An antibody Fv against the flagellar secretion chaperone FliS

Our starting design is an antibody Fv that sits, mainly through its heavy-chain loops, on a helical face of FliS, a flagellar secretion chaperone from Spirochaetota.

The target sequence: MSDAYTQYKETQILTASPAKLLLMLYDGAINAMESALAIMSDKTKYDKVNTHLIKAQDIIGELMSSINFDIKGELPQSLQSLYAYMLKKLMEGNFRKQKEPIQEVLKFMKDLRETWGIAAQQTGNLAPNTNNSQQVSSLNISG

The starting design: VH: QVQLVQSGAEVKKPGSSVKVSCKASGYTYTFHYDHWVRQAPGQGLEWIGYIIMLLDKLEYNQKFKDKATITADESTNTAYMELSSLRSEDTAVYYCARQRRHNYYWGQGTLVTVSS VL: DIQMTQSPSTLSASVGDRVTITCSASSSRGLHHWYQQKPGKAPKLLIYTTSKLASGVPARFSGSGSGTEFTLTISSLQPDDFATYYCHQFSHGQSTFGQGTKVEVK

Predicted starting complex, target first:
């Protein structure tokens, strides 16, 4: 948790906290996938479905490019593999205009978003209460 | 080479509005912040807000929330800022700045003069 | 609502001088940066995240600090360094600049 979280913090931004940026990226991808799913049954809107799904893929690509592989252990490789899987499923769902691959990715993203949100709150980057949140928590996929 | 080119200087009457553009070229990343910052004559820098085109995410300095409207067109790689209900104290140079992680690329500035 | 106060507001110095500019934030933590601005030019990032040197910035510039107190140091002032310097803090998606420090020829 702390190593992956620190990695995002160090590589992310000069304008927002690393935790806020990470959660913004997750929310952006979730919103894009939800927007695609909402109109995906309407064949006249397939160009907009494509736009939404490409947006989600670009956001997941940014998440993947931000992984710090200098951290020892399996977390960096596991995250990379999961993001790569998500990209594959989004491309499959977009090509075939099938909801199921997109819904699978959406579930993973929502679960991870919740995990990161809890970890960020415990480290004090997103919550008003920061004084007792020095506890190390995991930002890994299981966490 | 990354370049940000802003629209030209504007002279406006009080009560009117102005829209400043900022077009990026030579930029290859999809994730970035496009900031707007102003500097009144002889004064310091004031941050107005940013847009993240990839996320359709906006943030404003509260001082400017009712004055400025930030938008973007991803297809032309162009950010916009519109200022409404202009007053003489809005006379300033308005800069855009694109941020990729710790790197900043600044536009040349746009002088907006508000005079009666 | 975060205030950034720089000291001094104006500084007269000679080439070769060691120059120190301080910045005090009124509250809360954030990412802290330093900018240089010359008349008629856009600001230029010098130091990011308290102490990291931006690309192409000479090694005579350095930054330090923690909590609410931050310092920009120029170890040996050069003619190109006469300019106005701004501290900058980003916290919770909000940005605040200090009022600036003008470094001018003594």
């Amino acid at each position: 948790m702390s190593d992956a979280y620190t990695q995002y913090k160090e590589t992310q931004i000069l304008t927002a906290s690393p935790a806020k940026l990470l959660l913004m990226l997750y929310d952006g991808a979730i919103n894009a996938m939800e927007s695609a799913l909402a109109i995906m049954s309407d064949k006249t809107k397939y160009d907009k479905v494509n736009t939404h799904l490409i947006k989600a893929q670009d956001i997941i690509g940014e998440l993947m490019s931000s992984i710090n592989f200098d951290i020892k252990g399996e977390l960096p490789q596991s995250l990379q593999s999961l993001y790569a899987y998500m990209l594959k499923k989004l491309m499959e769902g977009n090509f075939r205009k099938q909801k199921e691959p997109i819904q699978e990715v959406l579930k993973f993203m929502k679960d991870l978003r919740e995990t990161w949100g809890i970890a960020a709150q415990q480290t004090g980057n997103l919550a008003p209460n920061t004084n007792n949140s020095q506890q190390v928590s995991s930002l890994n996929i299981s966490g | 080479q990354v370049q940000l080119v802003q629209s030209g200087a504007e002279v406006k009457k009080p009560g009117s509005s102005v829209k400043v553009s900022c077009k990026a070229s030579g930029y290859t990343y999809t994730f970035h912040y496009d900031h707007w910052v102003r500097q009144a004559p002889g004064q310091g820098l004031e941050w107005i807000g940013y847009i993240i085109m990839l996320l359709d995410k906006l943030e404003y300095n509260q001082k400017f929330k009712d004055k400025a409207t930030i938008t973007a067109d991803e297809s032309t790689n162009t950010a916009y800022m519109e200022l409404s209900s202009l007053r003489s104290e809005d006379t300033a140079v308005y800069y855009c700045a694109r941020q990729r992680r710790h790197n900043y690329y600044w536009g040349q500035g746009t002088l907006v003069t508000v005079s009666s | 609502d975060i205030q950034m106060t720089q000291s001094p507001s104006t500084l007269s110095a000679s080439v070769g001088d060691r120059v120190t500019i301080t910045c005090s934030a009124s509250s809360s933590r954030g990412l802290h940066h330093w900018y240089q601005q010359k008349p008629g030019k856009a600001p230029k990032l010098l130091i990011y995240t308290t102490s990291k040197l931006a690309s192409g910035v000479p090694a005579r510039f350095s930054g330090s600090g923690s909590g609410t107190e931050f310092t920009l140091t120029i170890s040996s002032l050069q003619p190109d360094d006469f300019a106005t310097y701004y501290c900058h803090q980003f916290s919770h998606g909000q940005s605040t600049f200090g009022q600036g420090t003008k470094v001018e020829v003594k």

H: and L: mark the antibody's heavy and light chains, each numbered sequentially, and residues without a prefix belong to the target. Every structure and outcome here is computed, with no experiment behind it.

H:F31 rests on L21, L25 and E62. In CDR-H2, H:L54 lies against D58 and I59, H:L55 against M24 and I59, and H:K57 against M24. Around this largely hydrophobic patch, salt bridges join H:D56 to K55, H:E59 to K20, and both H:R100 and H:R101 of CDR-H3 to E62. H:R101 also hydrogen bonds to S65 and S66, and L:L31 touches L14. Each variant is compared with the best design so far, which we call the template.

When H:L54F + L:L31A is introduced, the predicted complex is far weaker. The leucines covered D58, I59 and L14, and the variant has no reliable pose. The ring may crowd the helix, or alanine may leave L14 uncovered.

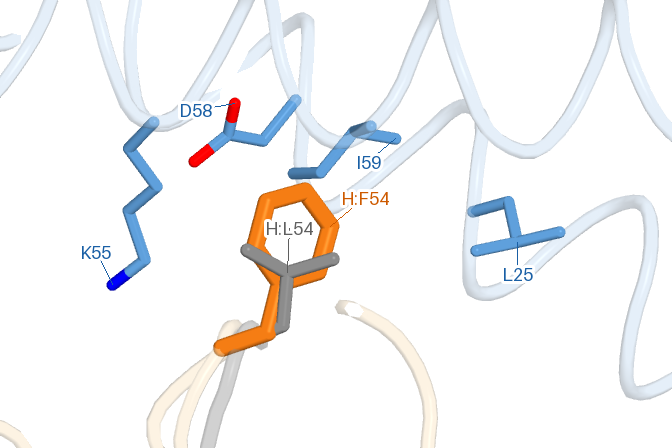
H:L54F near L25, K55, D58 and I59, with the variant laid onto the earlier pose, the old side chain gray, the new one orange and target residues blue. Here and below, any dashes link polar atoms that lie close in one sampled model; the discussion ignores those that don't recur across predictions.

With H:Y33N + H:R100P in place, modelled binding is much weaker than for the template. H:Y33 grazed L21 and H:R100 paired with E62; now no placement is convincing. Proline removes a charge and constrains the backbone, though losing the tyrosine ring could also matter.

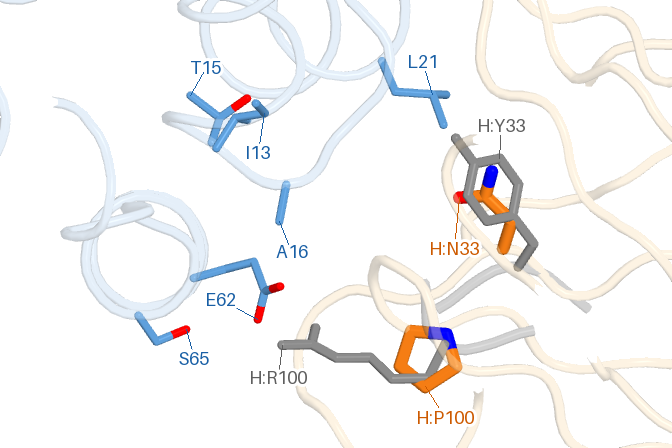
H:Y33N and H:R100P with L21, E62 and neighboring target residues.

If we introduce H:K57A + L:S95V, the prediction is a large impairment. The lysine lay against M24, whereas L:S95 had no lasting contact. Alanine probably cannot replace lysine's long hydrocarbon stem, but without a dependable pose we cannot separate the two substitutions.

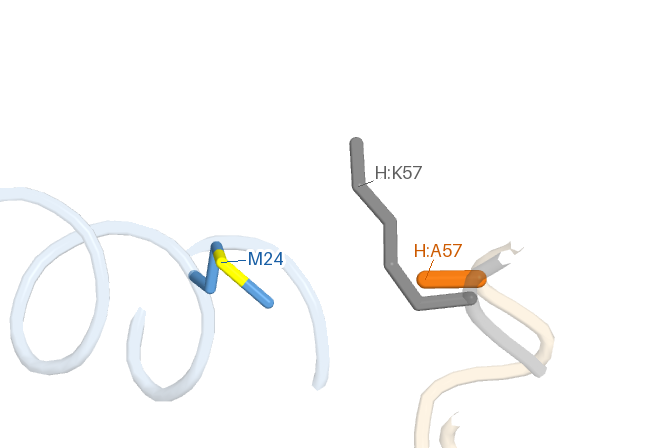
H:K57A beside M24, with the variant laid onto the earlier pose.

At a glance, H:L54K + H:R101Y seems to hurt predicted binding badly, and the pose becomes uncertain. A positive charge replaces the leucine on D58 and I59, close to the target's own K55, while tyrosine cannot reproduce the salt bridge to E62. Either could be costly.

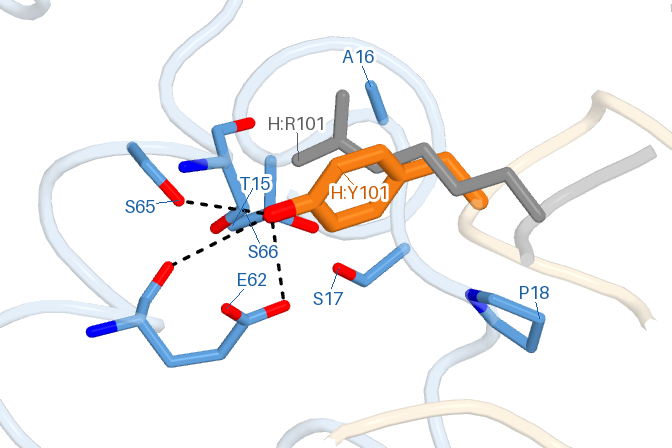
H:R101Y with E62, S65, S66 and the stretch from T15 to P18.

When H:Q99F + H:R101K goes in, the computed complex is far weaker, again with no trustworthy pose. Lysine keeps the charge but lacks the guanidinium group suited to linking E62, S65 and S66. H:Q99 had no regular target contact, though a bulky ring there could disturb the loop.

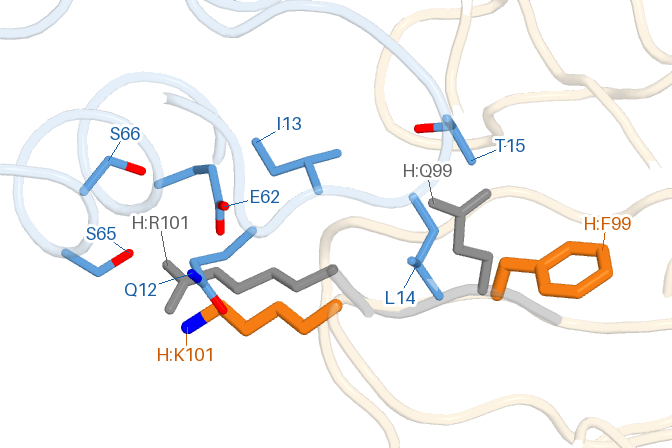
H:R101K and H:Q99F with E62, S65, S66 and the stretch from Q12 to T15.

With H:H102M, predicted binding is about the same as for the template. The pose shifts, but neither histidine nor methionine engages the target consistently, which may explain the tolerance. We keep the histidine.

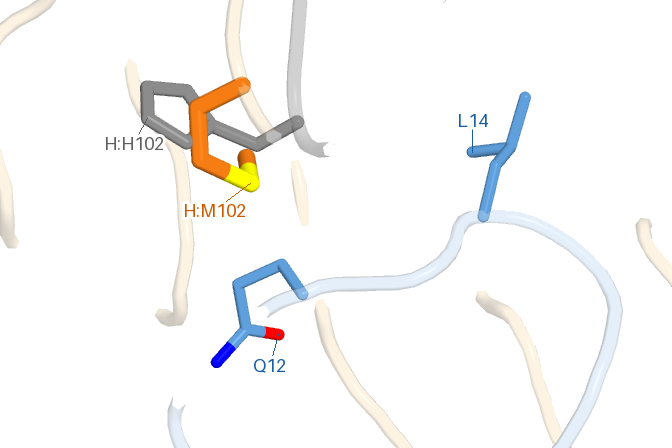
H:H102M near Q12 and L14.

If L:H92D is introduced, the computed verdict is an improvement. This CDR-L3 position only brushes K20, before and after, and the pose shifts. A negative charge near that lysine is plausibly favorable, although no salt bridge appears to confirm the idea. This variant becomes the template.

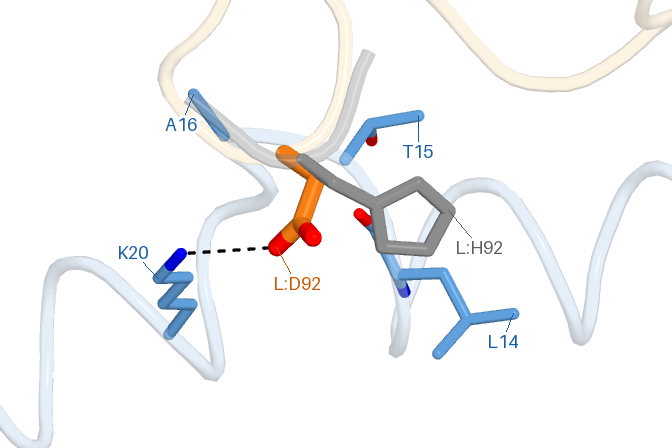
L:H92D near L14, T15, A16 and K20, with the old binder laid onto the new pose.

A look at H:R101N + L:R29T suggests that it hurts modelled binding. The arginine's bonds to E62 and S65 give way to asparagine packing on T11, with backbone hydrogen bonds to T11 and Q12. In the shifted pose, H:F31 gains Q12, H:Y33 gains T15, and H:M53 makes a backbone hydrogen bond to K55. Position L:29 stays out of steady contact. The new interactions apparently do not repay the lost salt bridge.

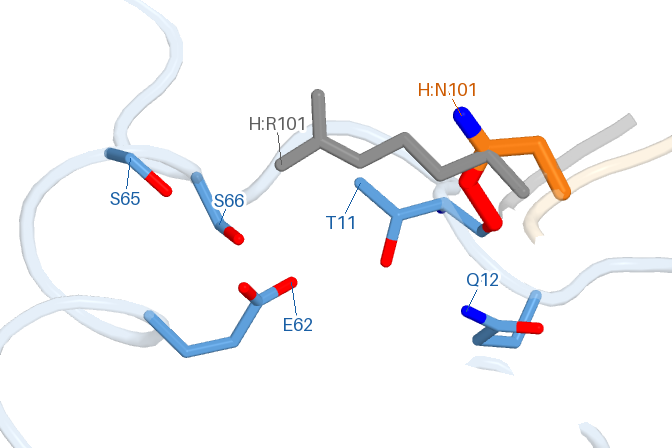
H:R101N with T11, Q12, E62, S65 and S66.

When we make H:L54S + H:D56P, the predicted complex is weaker. Packing on D58 and I59 and the salt bridge to K55 both disappear. The Fv takes a different pose, with serine just reaching K55 and proline skimming M24. CDR-H2 has given up nonpolar surface and a charge together, so we cannot blame either alone.

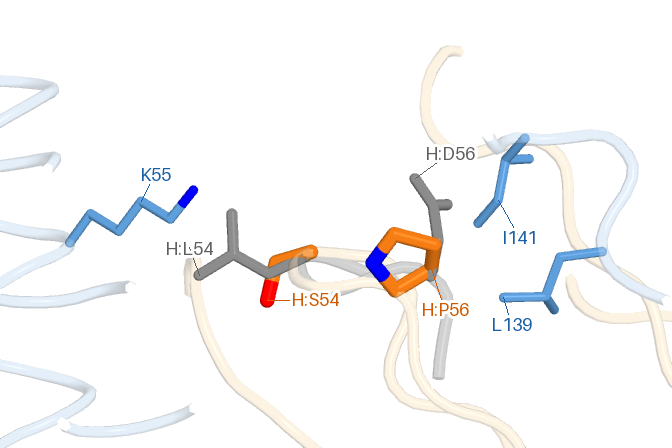
H:L54S and H:D56P with K55, L139 and I141, the old binder laid onto the new pose.

With L:F90Y in place, expected binding roughly matches the template's. The phenylalanine had no persistent contact, while the tyrosine settles against L14 and T15 and the shifted pose brings H:R101 onto T11. Extra contact with this stretch seems to buy little, and the template stays.

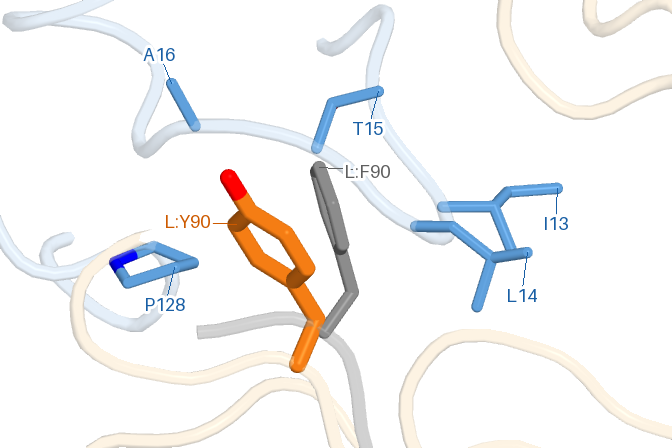
L:F90Y near I13 to A16 and P128, with the old binder laid onto the new pose.

If H:R100Q + L:R29M is introduced, the forecast is a severe impairment, with no credible pose. Glutamine can hydrogen bond but has no charge to offer E62. Since L:R29 made no steady contact, the lost salt bridge is the likelier cause.

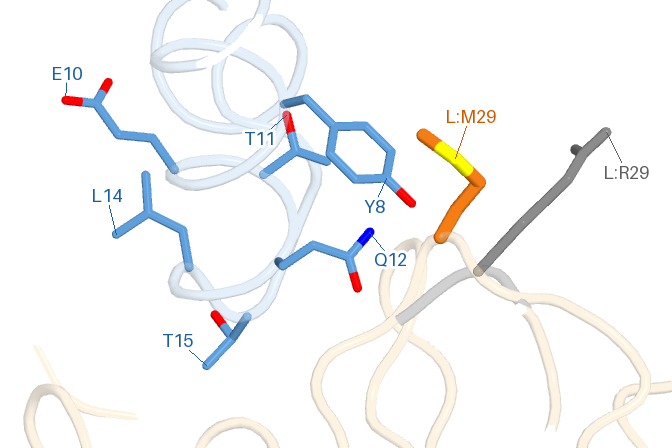
L:R29M near Y8, E10, T11, Q12, L14 and T15.

On a quick reading, H:F31V + L:L31Y seems to help predicted binding. Valine keeps the phenylalanine's partners, L21, L25 and E62. L:L31 had drifted out of regular contact in the template, and tyrosine there lightly touches P18. The pose shifts, and H:L54 gains a backbone hydrogen bond to K55. Perhaps the smaller valine lets the heavy chain seat more snugly, but the tyrosine may share the credit. Both substitutions join L:H92D in the template.

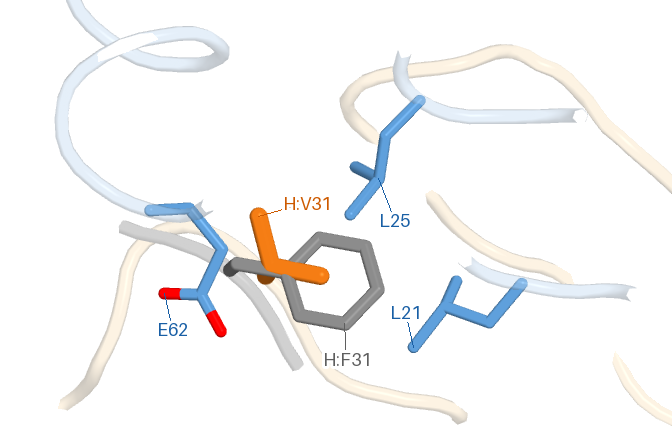
H:F31V against L21, L25 and E62.

When H:Y50A is introduced, the modelled complex is far weaker. The tyrosine made only glancing contact with K20 and M24, and alanine loses even that. L:D92 gains a backbone hydrogen bond to K20 as the pose shifts. Such light contacts hardly explain so large a loss, so the ring may be supporting the neighboring loops.

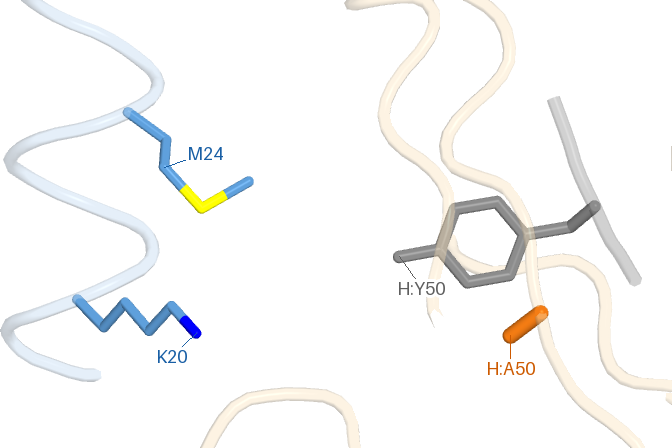
H:Y50A near K20 and M24.

With H:Y33V + H:L55I, computed binding is much weaker than for the template, and no pose is well defined. H:Y33 had been packing on L21, and H:L55 on M24, L25 and I59. Both replacements are hydrophobic but branch close to the backbone, which suggests that shape and reach matter at one or both positions.

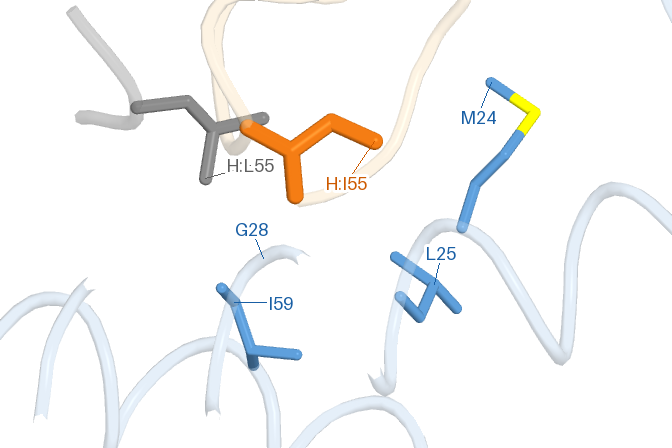
H:L55I among M24, L25, G28 and I59.

If we introduce H:R100H, the predicted result is an impairment. The salt bridge to E62 dwindles to a faint touch. Histidine is shorter and mostly uncharged, and because this substitution comes alone, it is our most direct evidence that the position favors a long, positive side chain.

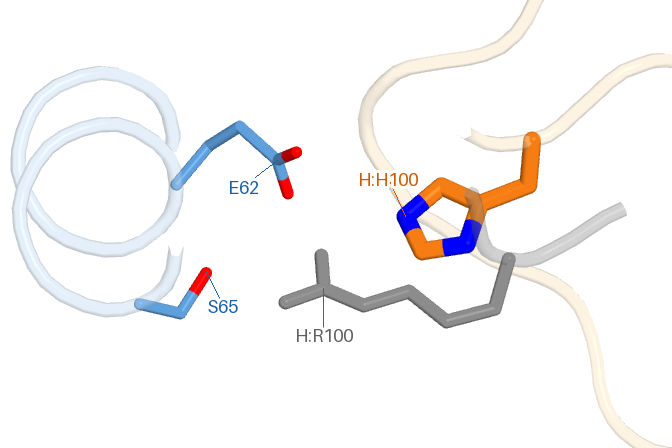
H:R100H near E62 and S65.

The best design overall carries L:H92D, H:F31V and L:L31Y, and its predicted binding is far better than the starting design's, with a confidently modelled interface.

Its sequence: VH: QVQLVQSGAEVKKPGSSVKVSCKASGYTYTVHYDHWVRQAPGQGLEWIGYIIMLLDKLEYNQKFKDKATITADESTNTAYMELSSLRSEDTAVYYCARQRRHNYYWGQGTLVTVSS VL: DIQMTQSPSTLSASVGDRVTITCSASSSRGYHHWYQQKPGKAPKLLIYTTSKLASGVPARFSGSGSGTEFTLTISSLQPDDFATYYCHQFSDGQSTFGQGTKVEVK

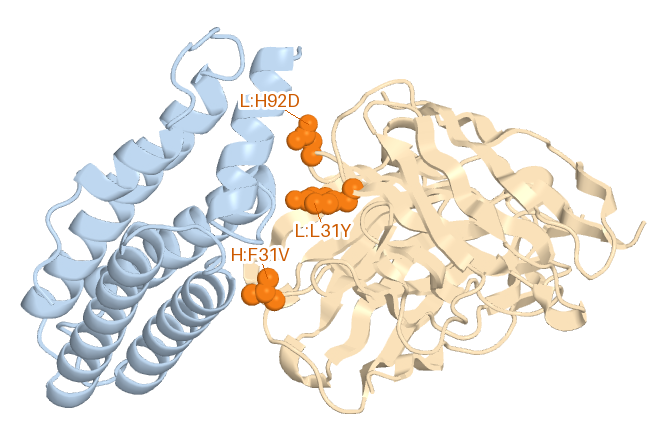
The whole final complex, with the target pale blue, the binder pale orange and side chains that differ from the start as orange spheres.

So what does FliS want from a binder? The predictions favor close nonpolar packing over L21, M24, L25 and I59, supplied here by valine at H:31, tyrosine at H:33, leucines at H:54 and H:55, and the lysine stem at H:57. They favor complementary charges around that patch: arginines at H:100 and H:101 for E62, the latter also reaching S65 and S66, and acidic residues at H:59 and L:92 near K20. They also favor keeping tyrosine at H:50, light as its contacts are, and accept another at L:31 beside P18.

The predictions argue against shrinking H:Y50, neutralizing H:R100, or trading the grip on E62 for contacts around T11 to T15. Replacing H:R101, H:Y33, H:K57 or the CDR-H2 leucines also looks risky, even with similar side chains, although that evidence comes only from paired substitutions.